Client: The target is a DUF4406 domain-containing protein from Alicyclobacillus.

Target sequence: MRIYLSGPMSGLPNFNREQFHAVANELCSRGFDVFNPAEQRVPGDDWALYMRQDICWLTVSDMVVLLPGWETSRGAMIETFLASVLNIPIYIWSWTDGQIFPAEIDIQSVLKSLGTSMGSFRVPEMLLEGEQP

Starting minibinder: QLDIDSLTPEEFIAYRLIYILSEKLRQAKEAKRKGSKAAKKRIKEIKAAQGIIAEIFGPVFTEENKENLVKNYSEVYGPEAVEELRKKLNQ

Here is the predicted structure of the unmutated complex.
């Protein structure tokens, strides 16, 4: 069972590596094969390069586990949205329980948030055509 | 003969994602024709995913690699899907 671990990294102390590593180690100890993006290094911390690598790993995973705070990360929201479209099961890590639970994702709300995100991409014209008044 | 081994890992993943999303779109459009009301929302979601992939991965393609993707895609999905793919690659 292969897990893709997803959560906020950019703009956090040490790219949030402590939390990623703690959760990855715990899930590995339970017998999961965990892809931990926080173990990756890229030149100049290029966001686009991280996203391409991460999406590659996402597409070969059996499930996604979200870290708390994923809603504040454009990268994690993109990964969540893609996982939903690709029918990859999505779970969330609970620090209180030390367990993963099925995530309740409002995918339209995620898409709306991505459409208002001013990063390196824009909402495609195809989506706007389908929403025409 | 298509040479998939000439693709970089990023190009290969983009190629596979475009194919997977196009197949999901075809299935959703068929479900809409069969009366599924949920299919309209699903079509919108799949089209949004196609655009995100085109935006994130589009810069990695050269014109040669775009032509290779088109050939590969055409052999699987036919000419109508090829035209849709060309539009996405040129955005």
């Amino acid at each position: 069972m292969r897990i893709y671990l997803s959560g906020p990294m950019s703009g956090l102390p040490n790219f949030n590596r402590e939390q990623f590593h703690a959760v990855a180690n715990e899930l590995c100890s339970r017998g999961f094969d965990v892809f931990n993006p926080a173990e990756q290094r890229v030149p100049g911390d290029d966001w686009a390069l991280y996203m391409r690598q991460d999406i590659c790993w996402l597409t070969v995973s059996d499930m996604v586990v979200l870290l708390p705070g994923w809603e504040t990360s454009r990268g994690a929201m993109i990964e969540t949205f893609l996982a939903s479209v690709l029918n990859i099961p999505i779970y969330i890590w609970s620090w209180t329980d030390g367990q993963i639970f099925p995530a309740e994702i409002d995918i339209q709300s995620v898409l709306k948030s991505l459409g208002t995100s001013m990063g390196s991409f824009r909402v495609p014209e195809m989506l706007l055509e389908g929403e025409q008044p | 003969q298509l040479d998939i081994d000439s693709l970089t890992p990023e190009e290969f993943i983009a190629y596979r994602l475009i194919y997977i999303l196009s197949e999901k779109l075809r299935q959703a459009k068929e479900a809409k024709r069969k009366g599924s009301k949920a299919a309209k929302k699903r079509i919108k979601e799949i089209k949004a995913a196609q655009g995100i992939i085109a935006e994130i991965f589009g810069p990695v393609f050269t014109e040669e690699n775009k032509e290779n993707l088109v050939k590969n895609y055409s052999e699987v999905y036919g000419p109508e899907a090829v035209e849709e793919l060309r539009k996405k690659l040129n955005q």

Consultant: All the structures and outcomes here are model predictions, and none has been tested by experiment.

Client: The first step changes the binder's I to V at position 46, A to P at position 49 and E to L at position 55. What happens?

Consultant: The variant is a far poorer predicted binder, with no reliable placement on the target. All three positions lie in helix 2, where A49 originally rests against the target's V85. Proline disrupts helices, making it the likeliest culprit, though the substitutions come together.

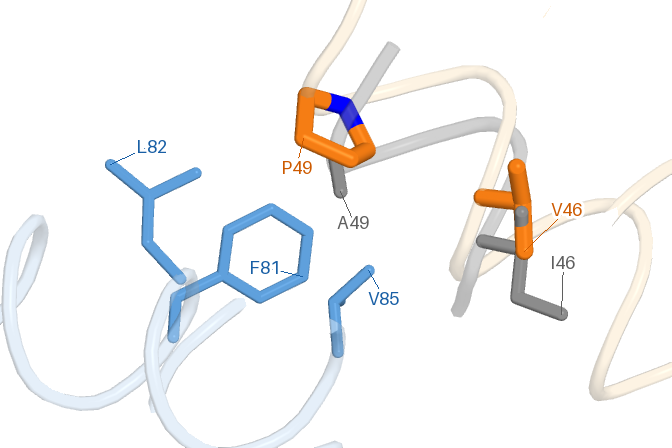
Binder substitutions A49P and I46V near target F81, L82 and V85, with old side chains gray, new ones orange and target residues blue. Throughout, dashed lines are the polar contacts of just the one model drawn; the description keeps to bonds found in a majority of the models.

Client: What about A to R at position 49, alone?

Consultant: That is predicted to be severely damaging, and the complex again cannot be modelled with confidence. Alanine fits against the target's V85, where a long, charged arginine probably has neither room nor a polar partner.

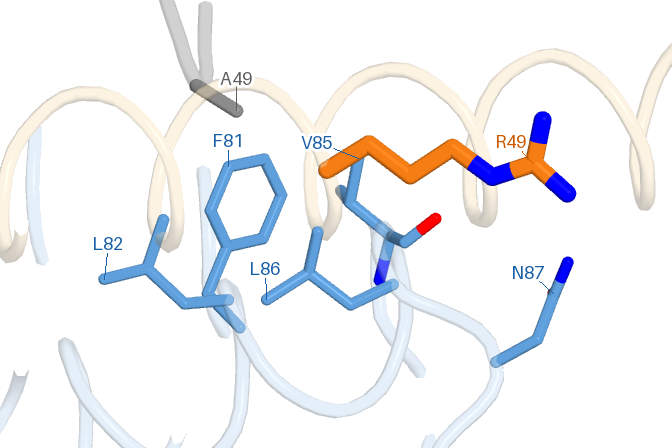
A49R laid onto the earlier design's pose, with target F81, L82, V85, L86 and N87.

Client: And L to I at position 21, K to L at position 24 and P to E at position 59?

Consultant: These are predicted to be tolerated, without real gain, so the starting design stays. The binder moves somewhat, and position 24 in helix 1 trades the target's L86 for V85. I21 only grazes L86, and loop position 59 loses a faint contact with target R52.

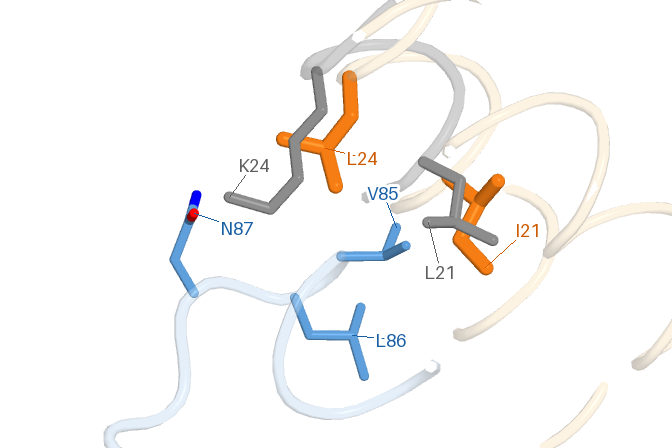
K24L and L21I beside target V85, L86 and N87.

Client: How does E to I at position 55 fare?

Consultant: It scores level with the starting design and is not kept. The glutamate has no lasting partner, and the isoleucine merely brushes the target's M118 and F121, presumably burying too little surface to matter.

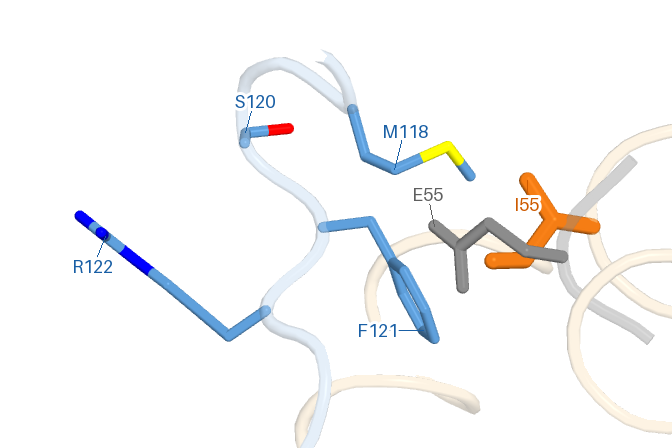
E55I with target M118, S120, F121 and R122.

Client: Take I to L at position 52, I to T at position 56 and F to H at position 57.

Consultant: That scores far below the starting design, with no dependable binding arrangement. Originally, the binder's I52 meets target F81, I56 nestles among M51, I55 and I78, and F57 lies against R52 and I55. Threonine and histidine bring polarity to this largely hydrophobic patch, a plausible cause, although no substitution is isolated.

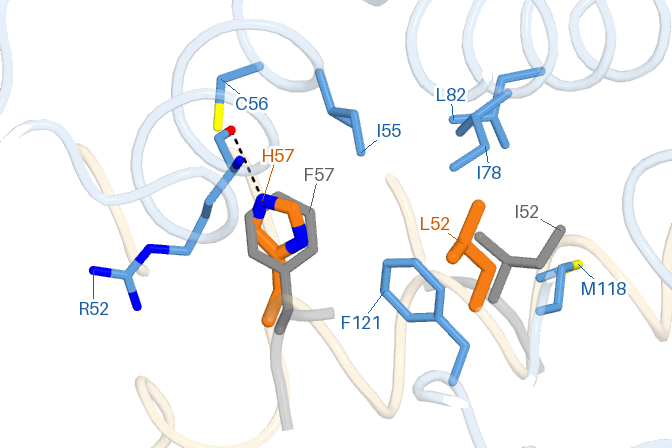
I52L and F57H with target R52, I55, C56, I78, L82, M118 and F121.

Client: Suppose it is I to V at position 52, E to T at position 55 and F to L at position 57?

Consultant: This is also a much poorer predicted binder, and its placement is uncertain. Positions 52 and 57 stay hydrophobic but shrink, so size and shape may matter against the target's F81, R52 and I55. The threonine could contribute too.

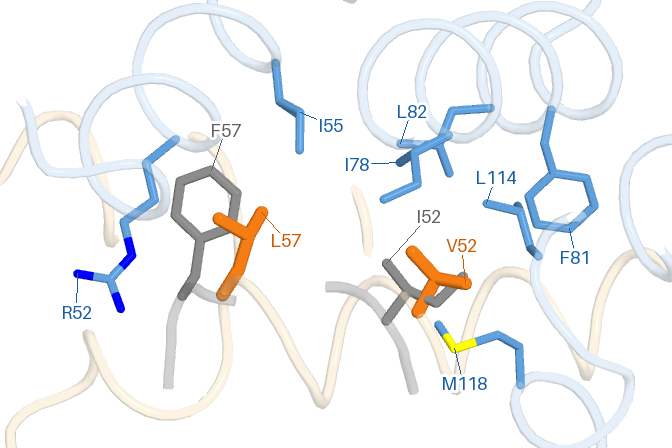
I52V and F57L with target R52, I55, I78, F81, L82, L114 and M118.

Client: What does I to T at position 13 do?

Consultant: It is predicted to be advantageous, and this becomes the best design so far. Both side chains touch the target's C56 from helix 1. With threonine the binder repositions, its R16 hydrogen-bonding to target T59 and its A54 reaching target V123. The smaller residue may let the helix seat more comfortably.

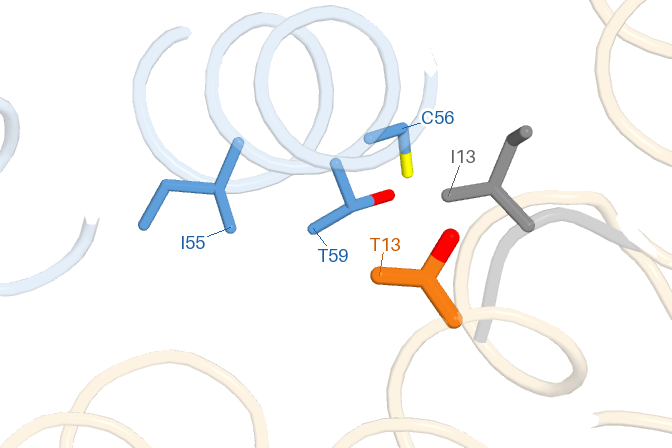
I13T beside target I55, C56 and T59.

Client: From there, what about T to I at position 13, L to M at position 25 and R to E at position 42?

Consultant: The result scores far below the best design so far, so T13 stays. I13 still touches target C56, but the R16 hydrogen bond disappears. Position 25 loses target E131, and position 42 loses its hydrogen bond to the backbone of target V85, whose carbonyl suits a donor like arginine. Undoing the earlier gain probably explains some of the drop.

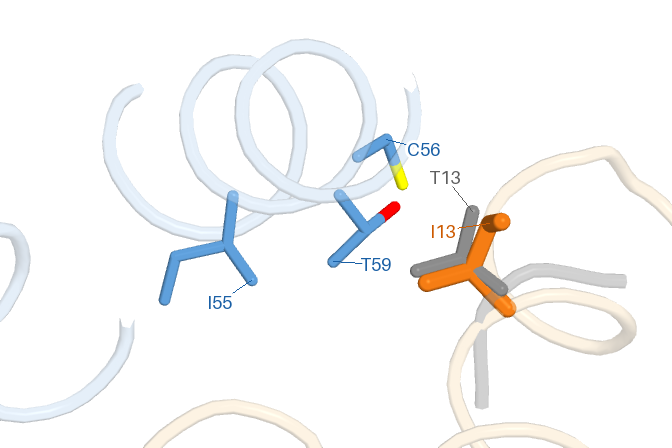
T13I with target I55, C56 and T59.

Client: And R to L at position 42, Q to L at position 50 and G to F at position 51?

Consultant: Together they are predicted to be tolerated, but are not carried forward. These helix 2 substitutions give up the hydrogen bond to target V85 and a contact with L128, while the new phenylalanine settles against target F121 and V123. Gains may offset losses, and R42 is evidently replaceable in this setting.

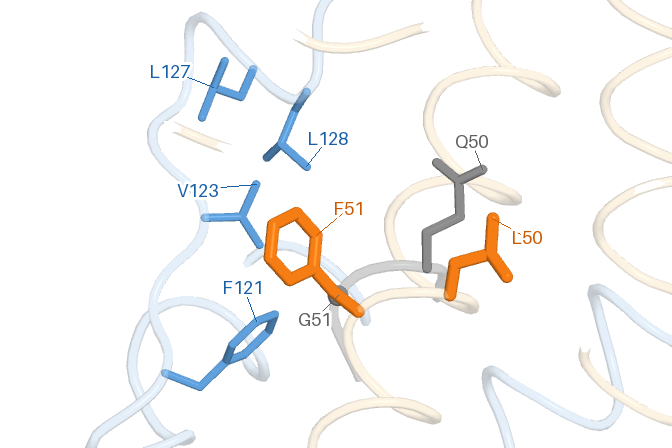
G51F and Q50L with target F121, V123, L127 and L128.

Client: How about I to V at position 20, I to F at position 52 and I to W at position 56?

Consultant: The predicted effect is heavily damaging. Position 20 still skims target L86, and F52 keeps F81 while adding L114 and M118. W56 reaches the target's W47 and A48 but loses I55 and R52, including the backbone hydrogen bond to R52. The bulky rings may push helix 2 out of its seat, despite the new contacts.

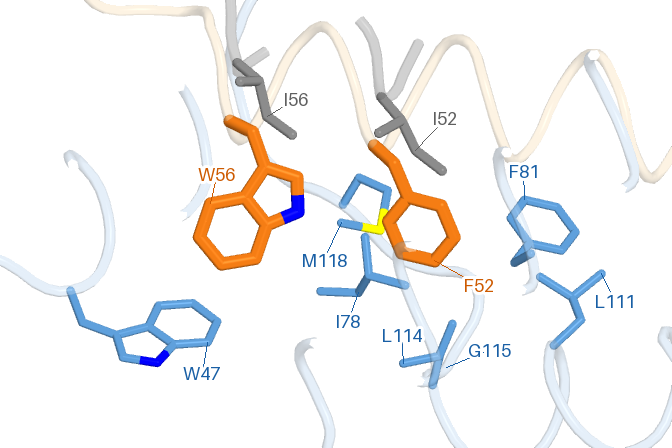
I56W and I52F with target W47, I78, F81, L111, L114, G115 and M118.

Client: What comes of L to A at position 25, K to R at position 41 and V to A at position 76?

Consultant: This is a better predicted binder, and all three substitutions join T13 in the best design so far. In helix 2, R41 lies against the target's Q108, which lysine was only grazing. A25 gives up target E131, and position 76 in helix 3 has no regular target contact either way. As the binder adjusts, its R42 adds hydrogen bonds to target N87 and the S84 backbone, and its V60 meets target R52, while contacts with V123, L127 and L128 fade. No single substitution can take the credit.

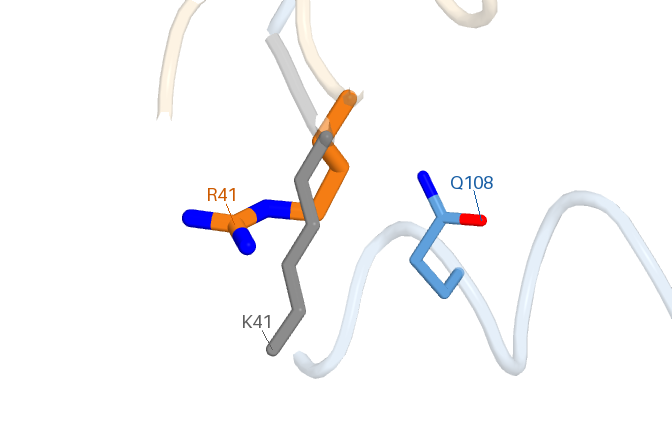
K41R beside target Q108.

Client: What about V to I at position 60?

Consultant: It scores about the same as the best design so far, so valine stays. Either branched hydrophobic side chain rests against the target's R52 from this loop, and the added carbon seems to offer nothing.

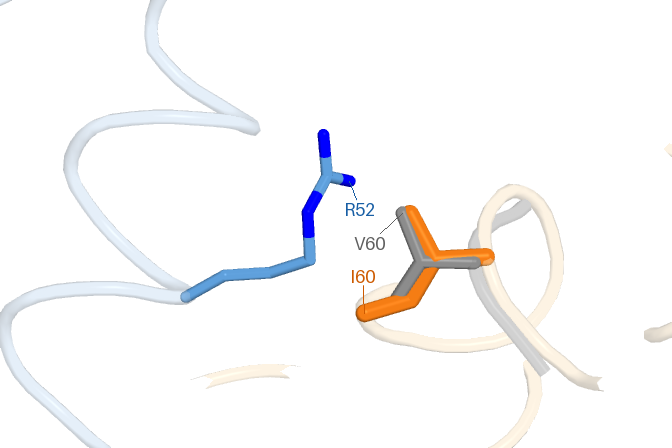
V60I beside target R52.

Client: Consider E to A at position 45, I to V at position 56 and F to H at position 57.

Consultant: That makes a far poorer predicted binder. A45 keeps target F81 but loses I107 and the hydrogen bond to Q108. V56 no longer reaches target I55 or I78, and H57 also loses I55. Helix 2 appears to loosen at both sites, though the blame cannot be divided.

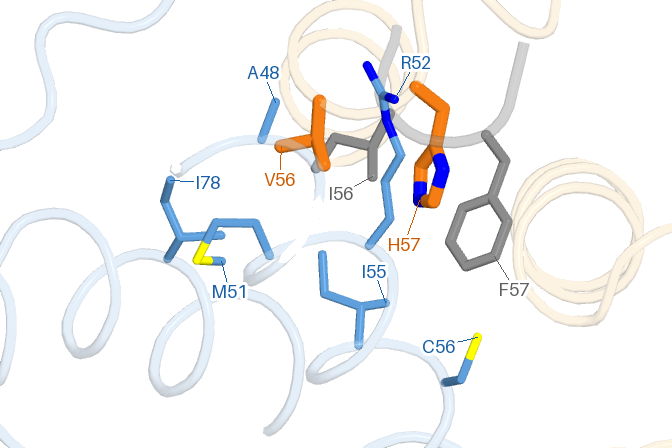
I56V and F57H with target A48, M51, R52, I55, C56 and I78.

Client: And V to S at position 60?

Consultant: Serine is predicted to be strongly damaging. The contact with target R52 vanishes and the binder shifts. Since valine and isoleucine both serve, the position probably needs nonpolar bulk against the arginine's hydrocarbon stem.

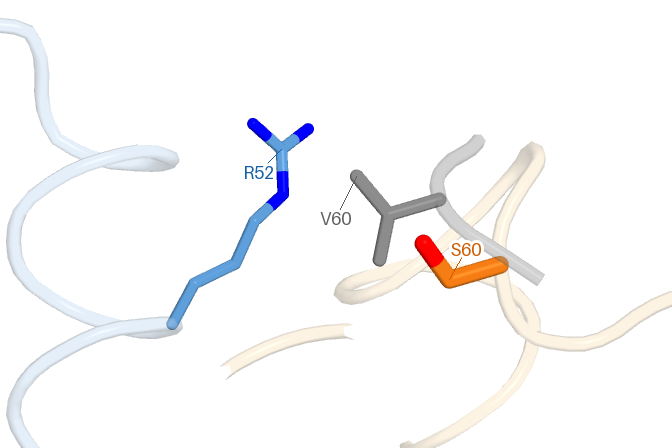
V60S beside target R52.

Client: What happens with L to N at position 17?

Consultant: The variant falls far below the best design so far in score. Leucine in helix 1 spans the target's T59 and L86, whereas asparagine keeps only T59. The binder's R16 also loses its hydrogen bond to T59, and R42 its bond to the S84 backbone. A polar amide probably cannot replace this hydrophobic anchor.

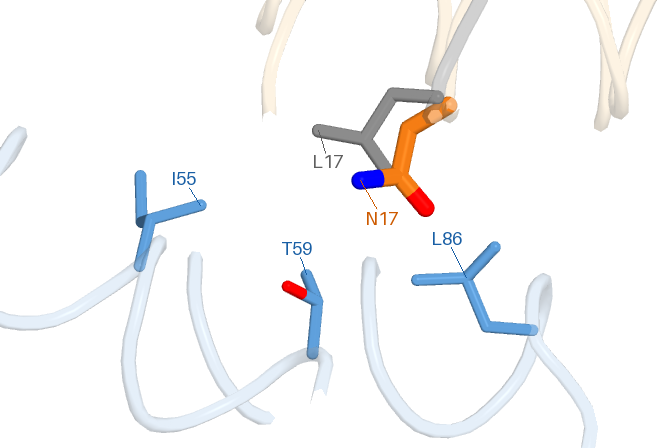
L17N with target I55, T59 and L86.

Client: How about I to L at position 20, E to A at position 55 and Q to L at position 91?

Consultant: This combination is a much poorer predicted binder. Position 20 loses a light touch on target L86, and positions 55 and 91 lose faint contacts with target R122. The binder moves, and its E45 parts from target I107. These modest changes do not readily explain so large a drop.

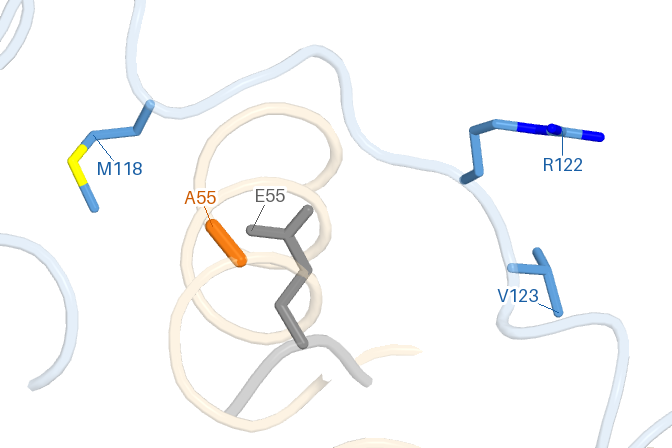
E55A with target M118, R122 and V123.

Client: Which design is best overall?

Consultant: The one carrying I to T at position 13, L to A at position 25, K to R at position 41 and V to A at position 76. It scores far above the start, and its interface is confidently predicted.

Final sequence: QLDIDSLTPEEFTAYRLIYILSEKARQAKEAKRKGSKAAKRRIKEIKAAQGIIAEIFGPVFTEENKENLVKNYSEAYGPEAVEELRKKLNQ

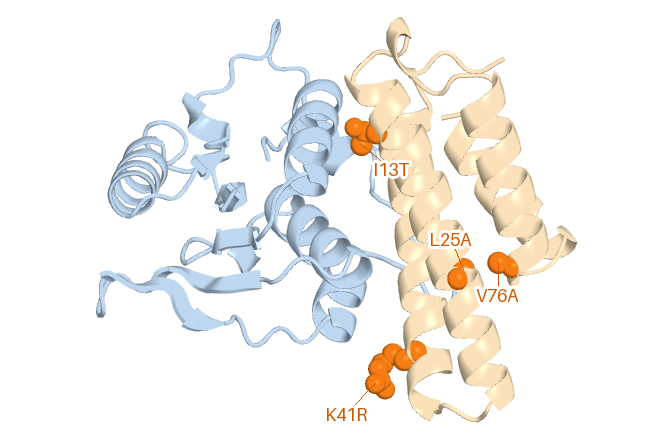
The final complex, with the target pale blue, the binder pale orange and side chains that differ from the start as orange spheres.

Client: So what does this target want from a binder?

Consultant: The predictions favor two helices fitted closely to a mostly hydrophobic surface. Binder helix 2 supplies a small A49 against target V85, I52 and I53 against F81 and L82, I56 against M51, I55 and I78, and F57 against R52 and I55. Helix 1 supplies hydrophobic L17 against target T59 and L86, with threonine preferred to isoleucine at position 13. Loop position 60 favors valine or isoleucine against target R52.

Around that core, the favored design makes hydrogen bonds from R16 to target T59, from E45 to Q108, and from R42 to N87 and the backbone of S84 and V85. Its R41 also lies against target Q108.

The predictions argue against arginine, and probably proline, at position 49, and against asparagine at 17 or serine at 60. Every variant altering 52, 56 or 57 also fares much worse, though always with several substitutions at once, so the safer course is to preserve their size, shape and hydrophobic character.